Designing a minibinder against HypA

A protein surface built from both helix and strand poses a mixed chemical problem. Backbone amides and carbonyls need hydrogen-bond partners, nonpolar side chains favor burial, and charged groups resist losing their water. A binder has to reconcile these demands within one fold. Here the surface belongs to the hydrogenase maturation factor HypA from Candidatus Bathyarchaeota archaeon, and the binder is a minibinder of 63 residues.

Target sequence: MLHEFSTAQTIIETIIKVAEKHNAKCVTEVNLEIGALTLLNIEQLTFSLKVLSEKTIVEGAKFKINYTPVKLKCLKCGYENIVKAEELNYEWPEFVFQFKCLKCGSKEVEAVEGKSCIIKDIKIKV

Starting binder sequence: QNKLPEGEEYYYVIKAELDEDGNVTKLSIYVYAEGSTTPYKEYSWDESDGITFDEALDKAAAQ

Predicted complex (target, then binder):
Amino acid sequence: MLHEFSTAQTIIETIIKVAEKHNAKCVTEVNLEIGALTLLNIEQLTFSLKVLSEKTIVEGAKFKINYTPVKLKCLKCGYENIVKAEELNYEWPEFVFQFKCLKCGSKEVEAVEGKSCIIKDIKIKV
Amino acid sequence: QNKLPEGEEYYYVIKAELDEDGNVTKLSIYVYAEGSTTPYKEYSWDESDGITFDEALDKAAAQ
Repeated sequence: MLHEFSTAQTIIETIIKVAEKHNAKCVTEVNLEIGALTLLNIEQLTFSLKVLSEKTIVEGAKFKINYTPVKLKCLKCGYENIVKAEELNYEWPEFVFQFKCLKCGSKEVEAVEGKSCIIKDIKIKV
Repeated sequence: QNKLPEGEEYYYVIKAELDEDGNVTKLSIYVYAEGSTTPYKEYSWDESDGITFDEALDKAAAQ
């Protein structure tokens, strides 16, 4: 999908920009956490990252990629709960998932984690 | 943390958070001396610091 490729392109460009500012000779490992609400396919993202890293200082790096589950916070009562990535996969592309608080039933809930892509760490050789 | 490749006296751990549009919103850089578990240098930035990501990268590199 185009979303995975554009996300992978931004990740690779960010890694290169940071690594080159620190005089890196190569990047050896990249650890990513992908918010479950991004709906990115990890297998397709990994493939895109490997392709886009070719002939760059990221070529040959090990990619470790995991989902970050959704953390919901109730705006009415403050209760927080976790929704795992596998609970989301089948409904997201065609329908905005409506969450509600498990404690008070309010529909006024906010996803406070699980919406972003995080470069958790990279390891470089200088 | 596995033992890192030998090559220089230092190694880097770089963390970045991206928004939906692919813009970096947070950056943390930790530099470790060989054999150390405590960072020799650290740099942190987010958008609330009032400078751009590119400006933050320049500041981090100047340390």

All structures and binding effects described here are computed, and none is measured. Each variant is made from the best design so far, called the incumbent, and is compared with it. Substitutions are always in the binder. The first incumbent is the starting design, which has no reliably predicted position on HypA.

1. The substitution p.Val13Arg puts a long, positively charged side chain in the binder's first strand. With the starting complex so uncertain, Val13 has no assignable partners. For binding to the target, the change is predicted to be inconsequential, and the starting design stays. The arginine variant cannot be placed reliably either, so there are no contacts to interpret.

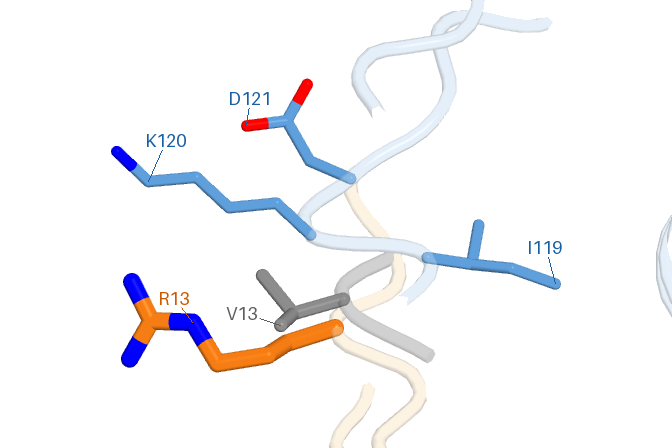
The p.Val13Arg site, with the old binder overlaid on the new pose, the old side chain in gray, the new one in orange, and target Ile119, Lys120 and Asp121 in blue. The close-ups each come from a single predicted structure, whose polar contacts are dashed; the text counts only contacts that most of the models share.

2. In the binder's helix, p.Ala60Tyr replaces a methyl group, again without assignable partners, with a large aromatic side chain. Predicted affinity roughly matches that of the incumbent, and Ala60 is retained. Tyr60 rests against target His22 and hydrogen bonds to it, which shows that a plausible local contact need not improve the design as a whole.

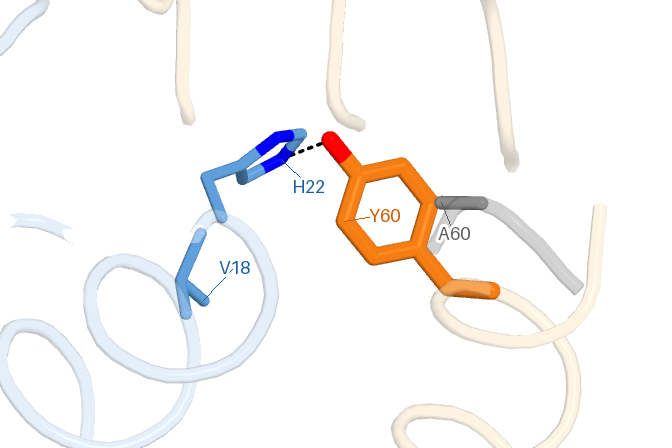
The p.Ala60Tyr site with target Val18 and His22.

3. The variant p.Glu8Gln + p.Tyr12Leu + p.Ile14Leu alters two positions in the first strand and one in the following loop, none with established contacts. Once these substitutions are introduced, the design becomes a tighter binder in the prediction, and it takes over as incumbent. The backbones of Gln8, Leu12 and Leu14 hydrogen bond to those of target Val126, Ile122 and Lys120, respectively, as paired strands do. Leu12 also lies against target His22, Ile122 and Ile124, and Leu14 against target Ile119, Asp121 and Ile122. The leucines probably fit this largely nonpolar surface well enough to let the backbones meet, although no single substitution can be credited.

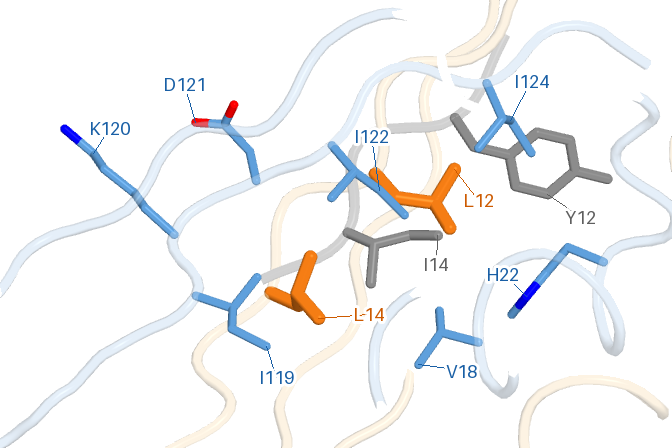
The p.Tyr12Leu + p.Ile14Leu sites with target Val18, His22, Ile119, Ile122 and Ile124.

4. The substitution p.Asp58Asn removes the charge from a helix residue that forms a salt bridge with target Lys21. It has essentially no effect on predicted binding and is not carried forward. Asn58 hydrogen bonds to the same lysine, so a neutral polar partner appears to serve about as well as a charged one.

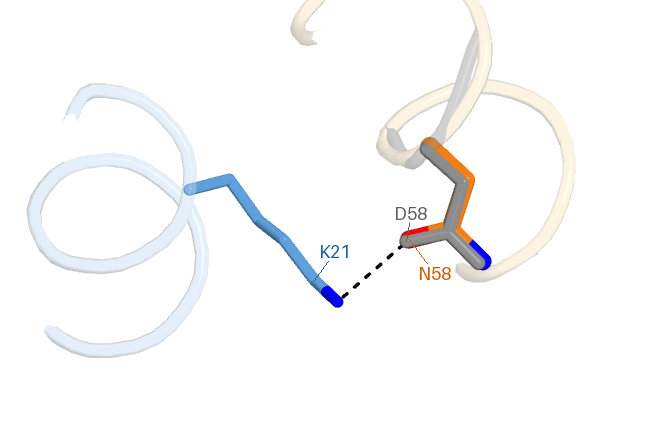
The p.Asp58Asn site with target Lys21.

5. Next door, p.Leu57Gln places an amide where leucine lies against target Lys17 and Val18. The substitution is predicted to be harmful to binding, so Leu57 stays. The variant no longer has a dependable placement on HypA. One possible reason is that glutamine carries its polar tip toward Val18, where it would shed water without gaining a hydrogen-bond partner.

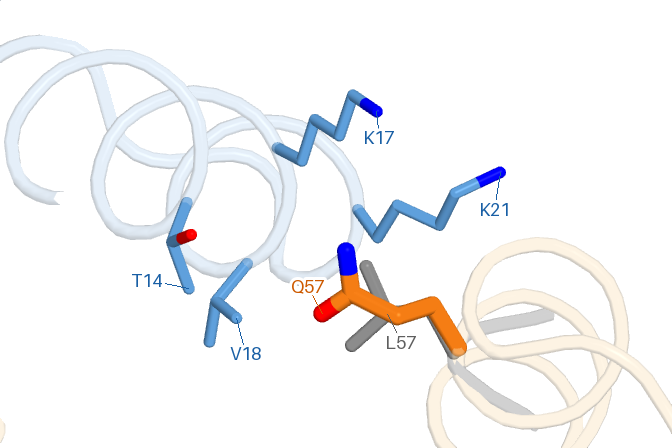
The p.Leu57Gln site with target Thr14, Lys17, Val18 and Lys21.

6. In the fourth strand, p.Lys41Asn shortens and neutralizes a side chain that only grazes target His22. Computed affinity is level with that of the incumbent, which remains in place. Asn41 is just as marginal a neighbor of His22, while binder Leu18 picks up a contact with target Cys117. The lysine seems to contribute little that can be lost.

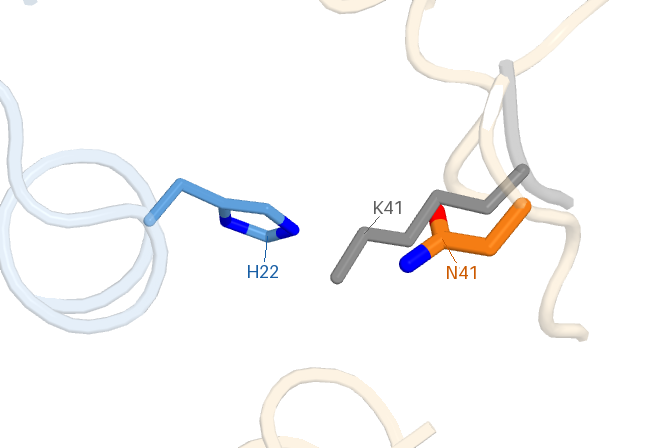
The p.Lys41Asn site with target His22.

7. The substitution p.Leu57Thr puts a small, branched alcohol in place of the helix leucine that touches target Lys17 and Val18. With it, the binder is predicted to be neither tighter nor weaker, and leucine is kept. Thr57 leaves Val18 but contacts Lys17 and Lys21, hydrogen bonding to the latter. Binder Phe53 gains contact with target Lys17, and binder Asp54 and Asp58 make new interactions with Lys21, while binder Ile29 loses target His22. These gains may offset the lost nonpolar contact in a way that glutamine cannot.

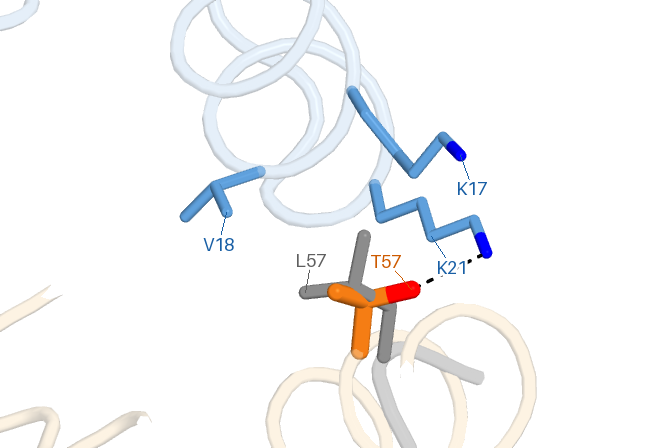
The p.Leu57Thr site with target Lys17, Val18 and Lys21.

8. The variant p.Leu4Glu + p.Glu6Leu + p.Ala16Gly changes the N-terminal loop and the second strand. Leu4 touches target His22 and Val126 and makes a backbone hydrogen bond to Asn23, while Glu6 touches Val126. Ala16 contacts target Ile119 and pairs with its backbone. The combination weakens predicted binding and is dropped. No well-defined complex emerges. A charge in place of Leu4 and a flexible glycine in a paired strand are both plausible causes, but their effects cannot be separated.

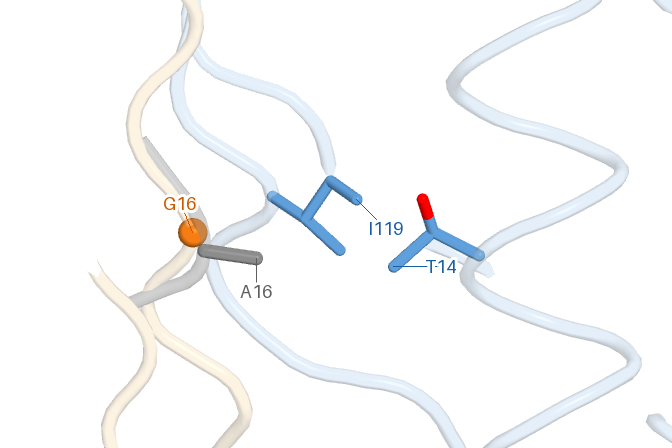
The p.Ala16Gly site with target Thr14 and Ile119.

9. The substitution p.Leu14Trp enlarges the loop residue that sits against target Ile119, Asp121 and Ile122 and shares a backbone hydrogen bond with Lys120. Its modelled effect on binding is harmful, and the incumbent stands. The binder's position becomes uncertain. The rigid indole is probably too bulky for a spot where the two backbones must approach closely.

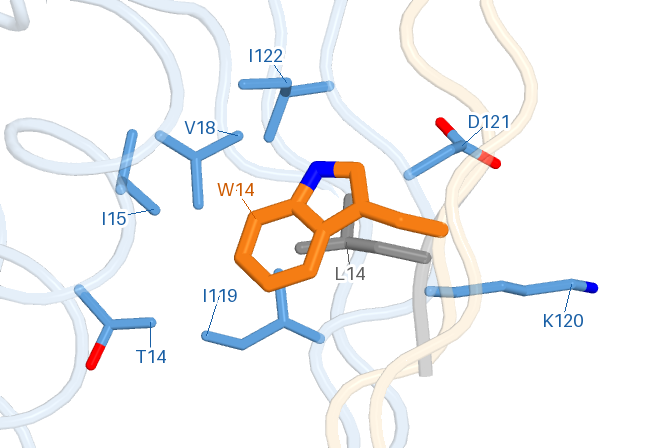
The p.Leu14Trp site with surrounding target residues, including Thr14, Ile15, Val18, Ile119 and Ile122.

10. Near the N-terminus, p.Lys3Asp reverses the charge of a loop residue that leans on target Asn23. Predicted affinity decreases relative to the incumbent, so Lys3 is retained. The variant has no trustworthy bound arrangement, and the Asn23 contact alone hardly explains that. A short, acidic side chain might alter the conformation of the loop, but this is conjecture.

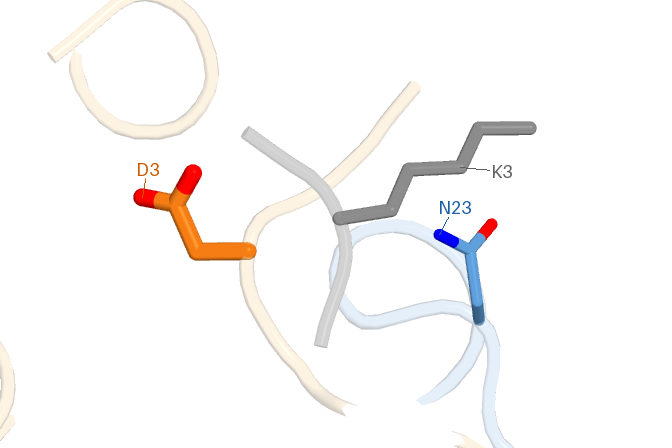
The p.Lys3Asp site with target Asn23.

11. In the first strand, p.Glu9Met replaces a glutamate that lies along target Lys123 and Lys125 and forms a salt bridge with Lys123. Once methionine is introduced, the binder is expected to hold neither more nor less tightly, and Glu9 stays. Met9 touches both lysines as well as target Thr28 and Ile124. Broader packing seems to make up for the missing ion pair.

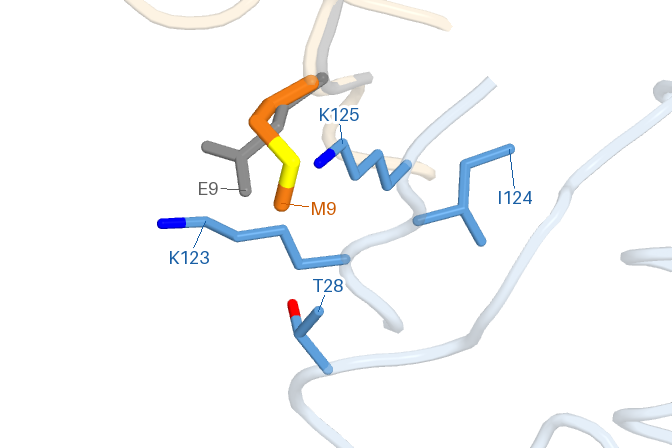
The p.Glu9Met site with target Thr28, Lys123, Ile124 and Lys125.

12. The variant p.Leu4Ile + p.Gln8Glu + p.Leu12Tyr reshapes a loop side chain and restores two starting residues in the first strand. Leu4 engages target His22, Asn23 and Val126, Gln8 pairs with the Val126 backbone, and Leu12 nestles against target His22, Ile122 and Ile124. Together the substitutions weaken computed binding, and none is kept. The complex can no longer be modelled with confidence. Tyrosine may fit poorly in the space leucine occupies, though the added charge or the altered branching could also be responsible.

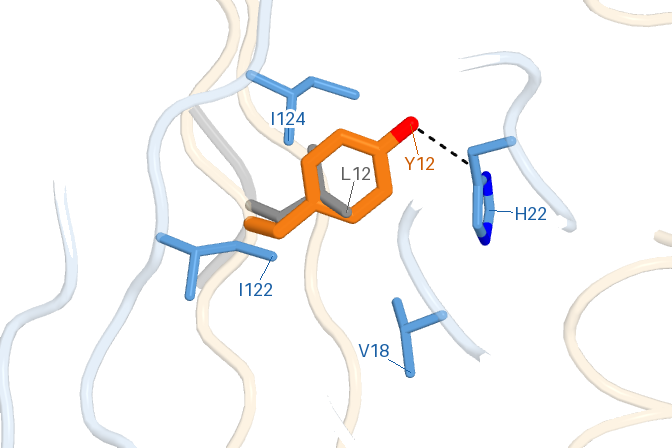
The p.Leu12Tyr site with target Val18, His22, Ile122 and Ile124.

13. The variant p.Ala16Ile + p.Glu17Pro + p.Leu18Ile rewrites part of the second strand. Ala16 touches target Ile119 and pairs with its backbone, Glu17 skims target Ser116, Cys117 and Ile118, and Leu18 touches target Thr10 while pairing with Cys117. The set is predicted to be highly beneficial for binding, and this variant becomes the incumbent. Both backbone pairings persist. Ile16 now also reaches target Thr14, and Ile18 covers target Thr10, Ile11 and Cys117, while Pro17 stays peripheral. Binder Lys15 gains backbone hydrogen bonds with target Ile119 and Lys120, and binder Leu14 trades its Ile119 contact for Val18. Isoleucine branches at its beta carbon and favors extended backbones, so the likely gain is a steadier strand that engages the target's helix and strand together. Proline may add rigidity, but the individual shares are unknown.

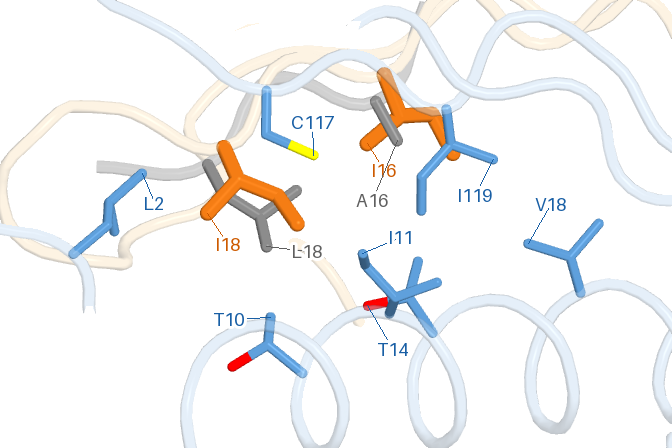
The p.Ala16Ile + p.Leu18Ile sites with target Thr10, Ile11, Thr14, Cys117 and Ile119.

14. The variant p.Leu12Tyr + p.Leu14Ile + p.Pro17Glu returns three positions to their starting residues. Leu12 contacts target His22, Ile122 and Ile124, Leu14 contacts target Val18 and Ile122, and Pro17 only brushes target Ser116 through Ile118. The combination greatly weakens predicted binding and is discarded. Tyr12 adds a Val18 contact and a hydrogen bond to His22, and Glu17 meets Ser116, but the backbone partner of position 14 shifts from target Lys120 to Ile119. Binder Glu9 and Tyr10 lose packing with target Lys125 and Ile124, respectively, and binder Tyr11 loses its hydrogen bond to target Asp121. The local gains apparently come at the expense of fit along the strand.

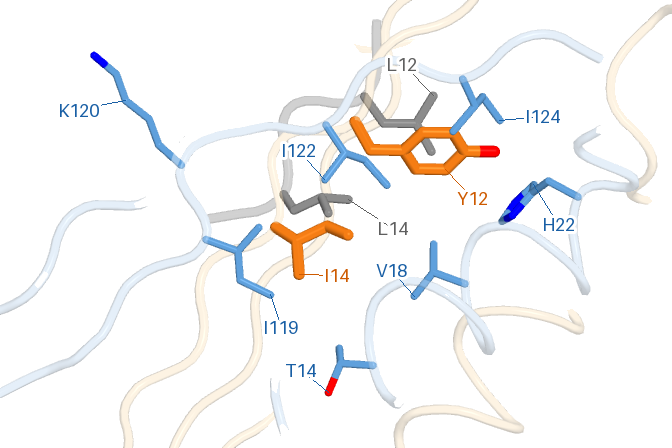
The p.Leu12Tyr + p.Leu14Ile sites with target Val18, His22, Ile119, Lys120, Ile122 and Ile124.

15. In p.Glu6Lys + p.Leu12Tyr + p.Ile16Lys, two lysines accompany the tyrosine. Loop residue Glu6 touches target Val126, Leu12 sits against target His22, Ile122 and Ile124, and Ile16 spans target Thr14 and Ile119. Modelled affinity falls far below that of the incumbent, which is kept. No credible docking arrangement remains. Burying a lysine charge in place of Ile16 is likely to be costly, although the other substitutions may contribute.

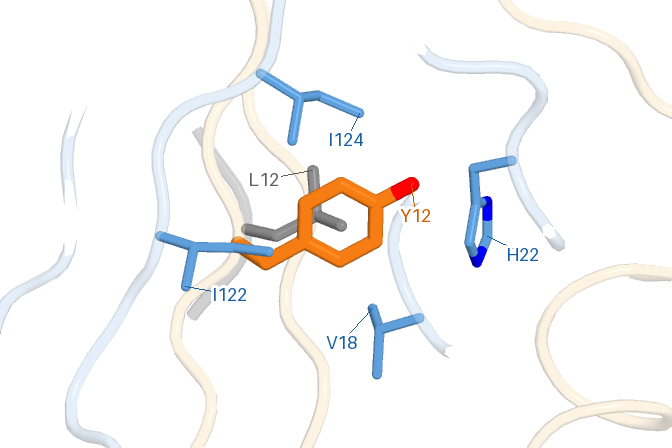
The p.Leu12Tyr site in this variant, with target Val18, His22, Ile122 and Ile124.

16. The variant p.Glu6Phe + p.Leu14Val + p.Ile18Met uses only nonpolar replacements. Beforehand, Glu6 meets target Val126, Leu14 meets target Val18 and Ile122, and Ile18 meets target Thr10, Ile11 and Cys117. With these substitutions the design becomes a much weaker binder in the prediction and is set aside. Phe6 still touches Val126, but Val14 moves to target Ile119 and Asp121, and Met18 to target Ile11, Thr14 and Ile119. Binder Lys15 loses its backbone hydrogen bonds with the target, and binder Ile29 loses target His22. This suggests that side-chain length and branching matter for strand pairing, beyond hydrophobicity alone.

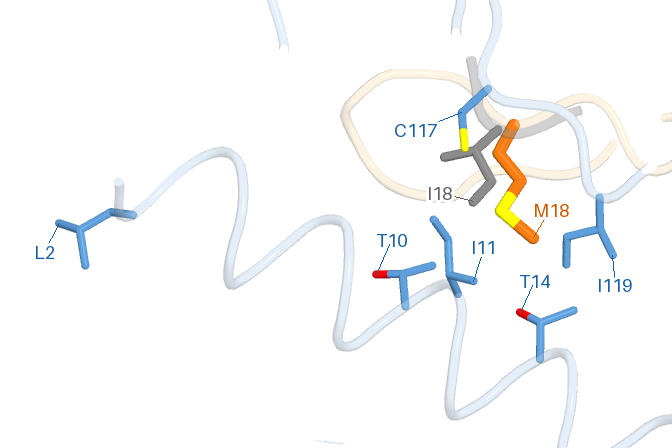
The p.Ile18Met site with target Leu2, Thr10, Ile11, Thr14, Cys117 and Ile119.

17. In the N-terminal loop, p.Pro5Phe replaces a proline that scarcely reaches target Val126. It has no appreciable effect on computed binding, and Pro5 stays. Phe5 is similarly remote from the target. Among several shifts nearby, binder Glu6 exchanges its Val126 contact for a salt bridge with target Lys25, and binder Lys3 leaves target Asn23. The loop seems able to trade these peripheral contacts at little cost.

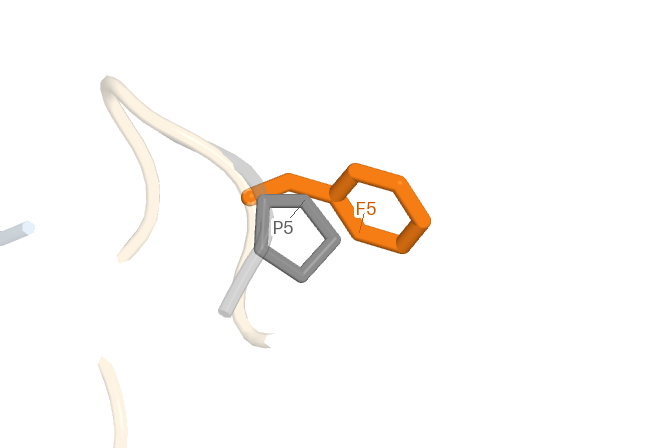
The p.Pro5Phe site, with no target residue near enough to be drawn.

18. The variant p.Leu12Gln + p.Val31Thr + p.Asp54Trp affects the first strand, the third strand and the helix. Leu12 rests against target His22, Ile122 and Ile124, Val31 lies at the fringe of His22, and Asp54 forms a salt bridge with target Lys17. The set is predicted to be very harmful to binding and is not adopted. Gln12 hydrogen bonds to His22 and keeps Ile122 but loses Ile124, while Thr31 remains marginal. Trp54 lies against target Glu13 and Lys17, binder Asp58 takes up a salt bridge with Lys17, and binder Ile16 loses target Thr14. Poorer nonpolar coverage at position 12 is a reasonable explanation, though it is not tested alone.

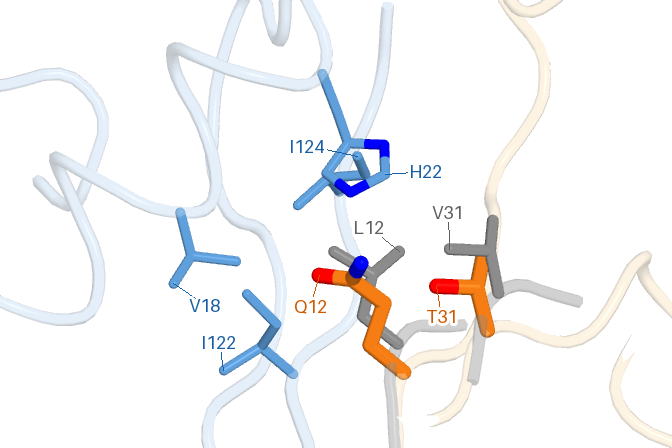
The p.Leu12Gln + p.Val31Thr sites with target Val18, His22, Ile122 and Ile124.

19. The substitution p.Lys41Arg keeps the positive charge of the fourth-strand lysine that just reaches target His22. Predicted affinity increases relative to the incumbent, and arginine is carried forward. Arg41 makes full contact with His22, while binder Ile29 loses its contact with that residue. Since lysine and asparagine perform alike here, charge alone is an unlikely cause. Arginine's reach and flat guanidinium group probably suit the histidine ring.

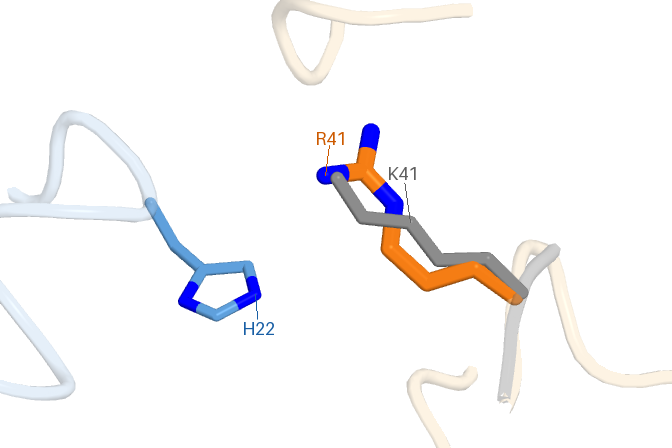
The p.Lys41Arg site with target His22.

The best design overall is variant 19, which carries p.Glu8Gln + p.Tyr12Leu + p.Ile14Leu + p.Ala16Ile + p.Glu17Pro + p.Leu18Ile + p.Lys41Arg. It is predicted to bind far better than the starting design, and its interface is modelled with confidence.

Final binder sequence: QNKLPEGQEYYLVLKIPIDEDGNVTKLSIYVYAEGSTTPYREYSWDESDGITFDEALDKAAAQ

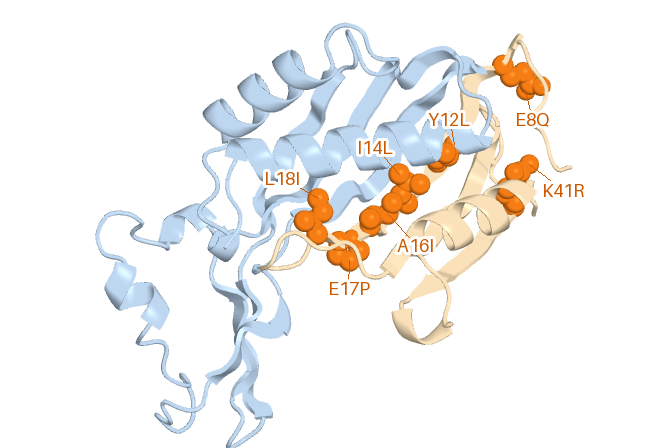
The whole final complex, with HypA in pale blue, the binder in pale orange, and side chains that differ from the start as orange spheres.

The predictions favor a binder that pairs its backbone with the target's C-terminal stretch, from Cys117 to Val126, and lays well-fitted aliphatic side chains between that stretch and the neighboring helix. The preferred set is leucine at binder positions 12 and 14 and isoleucine at 16 and 18. These arrive in groups, with Gln8 and Pro17, so the evidence supports the combinations more firmly than any one member. Binder Leu4 and Tyr10 extend the packing to target Val126, and arginine at position 41, facing target His22, is the only substitution predicted to help on its own.

On the binder's helix, the predictions favor leucine or threonine at position 57, beside target Lys17 and Lys21. Binder Glu9, Glu20, Glu34, Asp54 and Asp58 pair with target lysines, although the charges at 9 and 58 are each replaceable. The single substitutions to avoid are tryptophan at 14, glutamine at 57 and aspartate at 3. With less certainty, because they appear only in combinations, the predictions also disfavor tyrosine or glutamine at 12, beta-branched residues at 14, glycine or lysine at 16, methionine at 18, and glutamate or isoleucine at 4. Throughout, they favor preserving the fit along the paired strands over adding an isolated contact.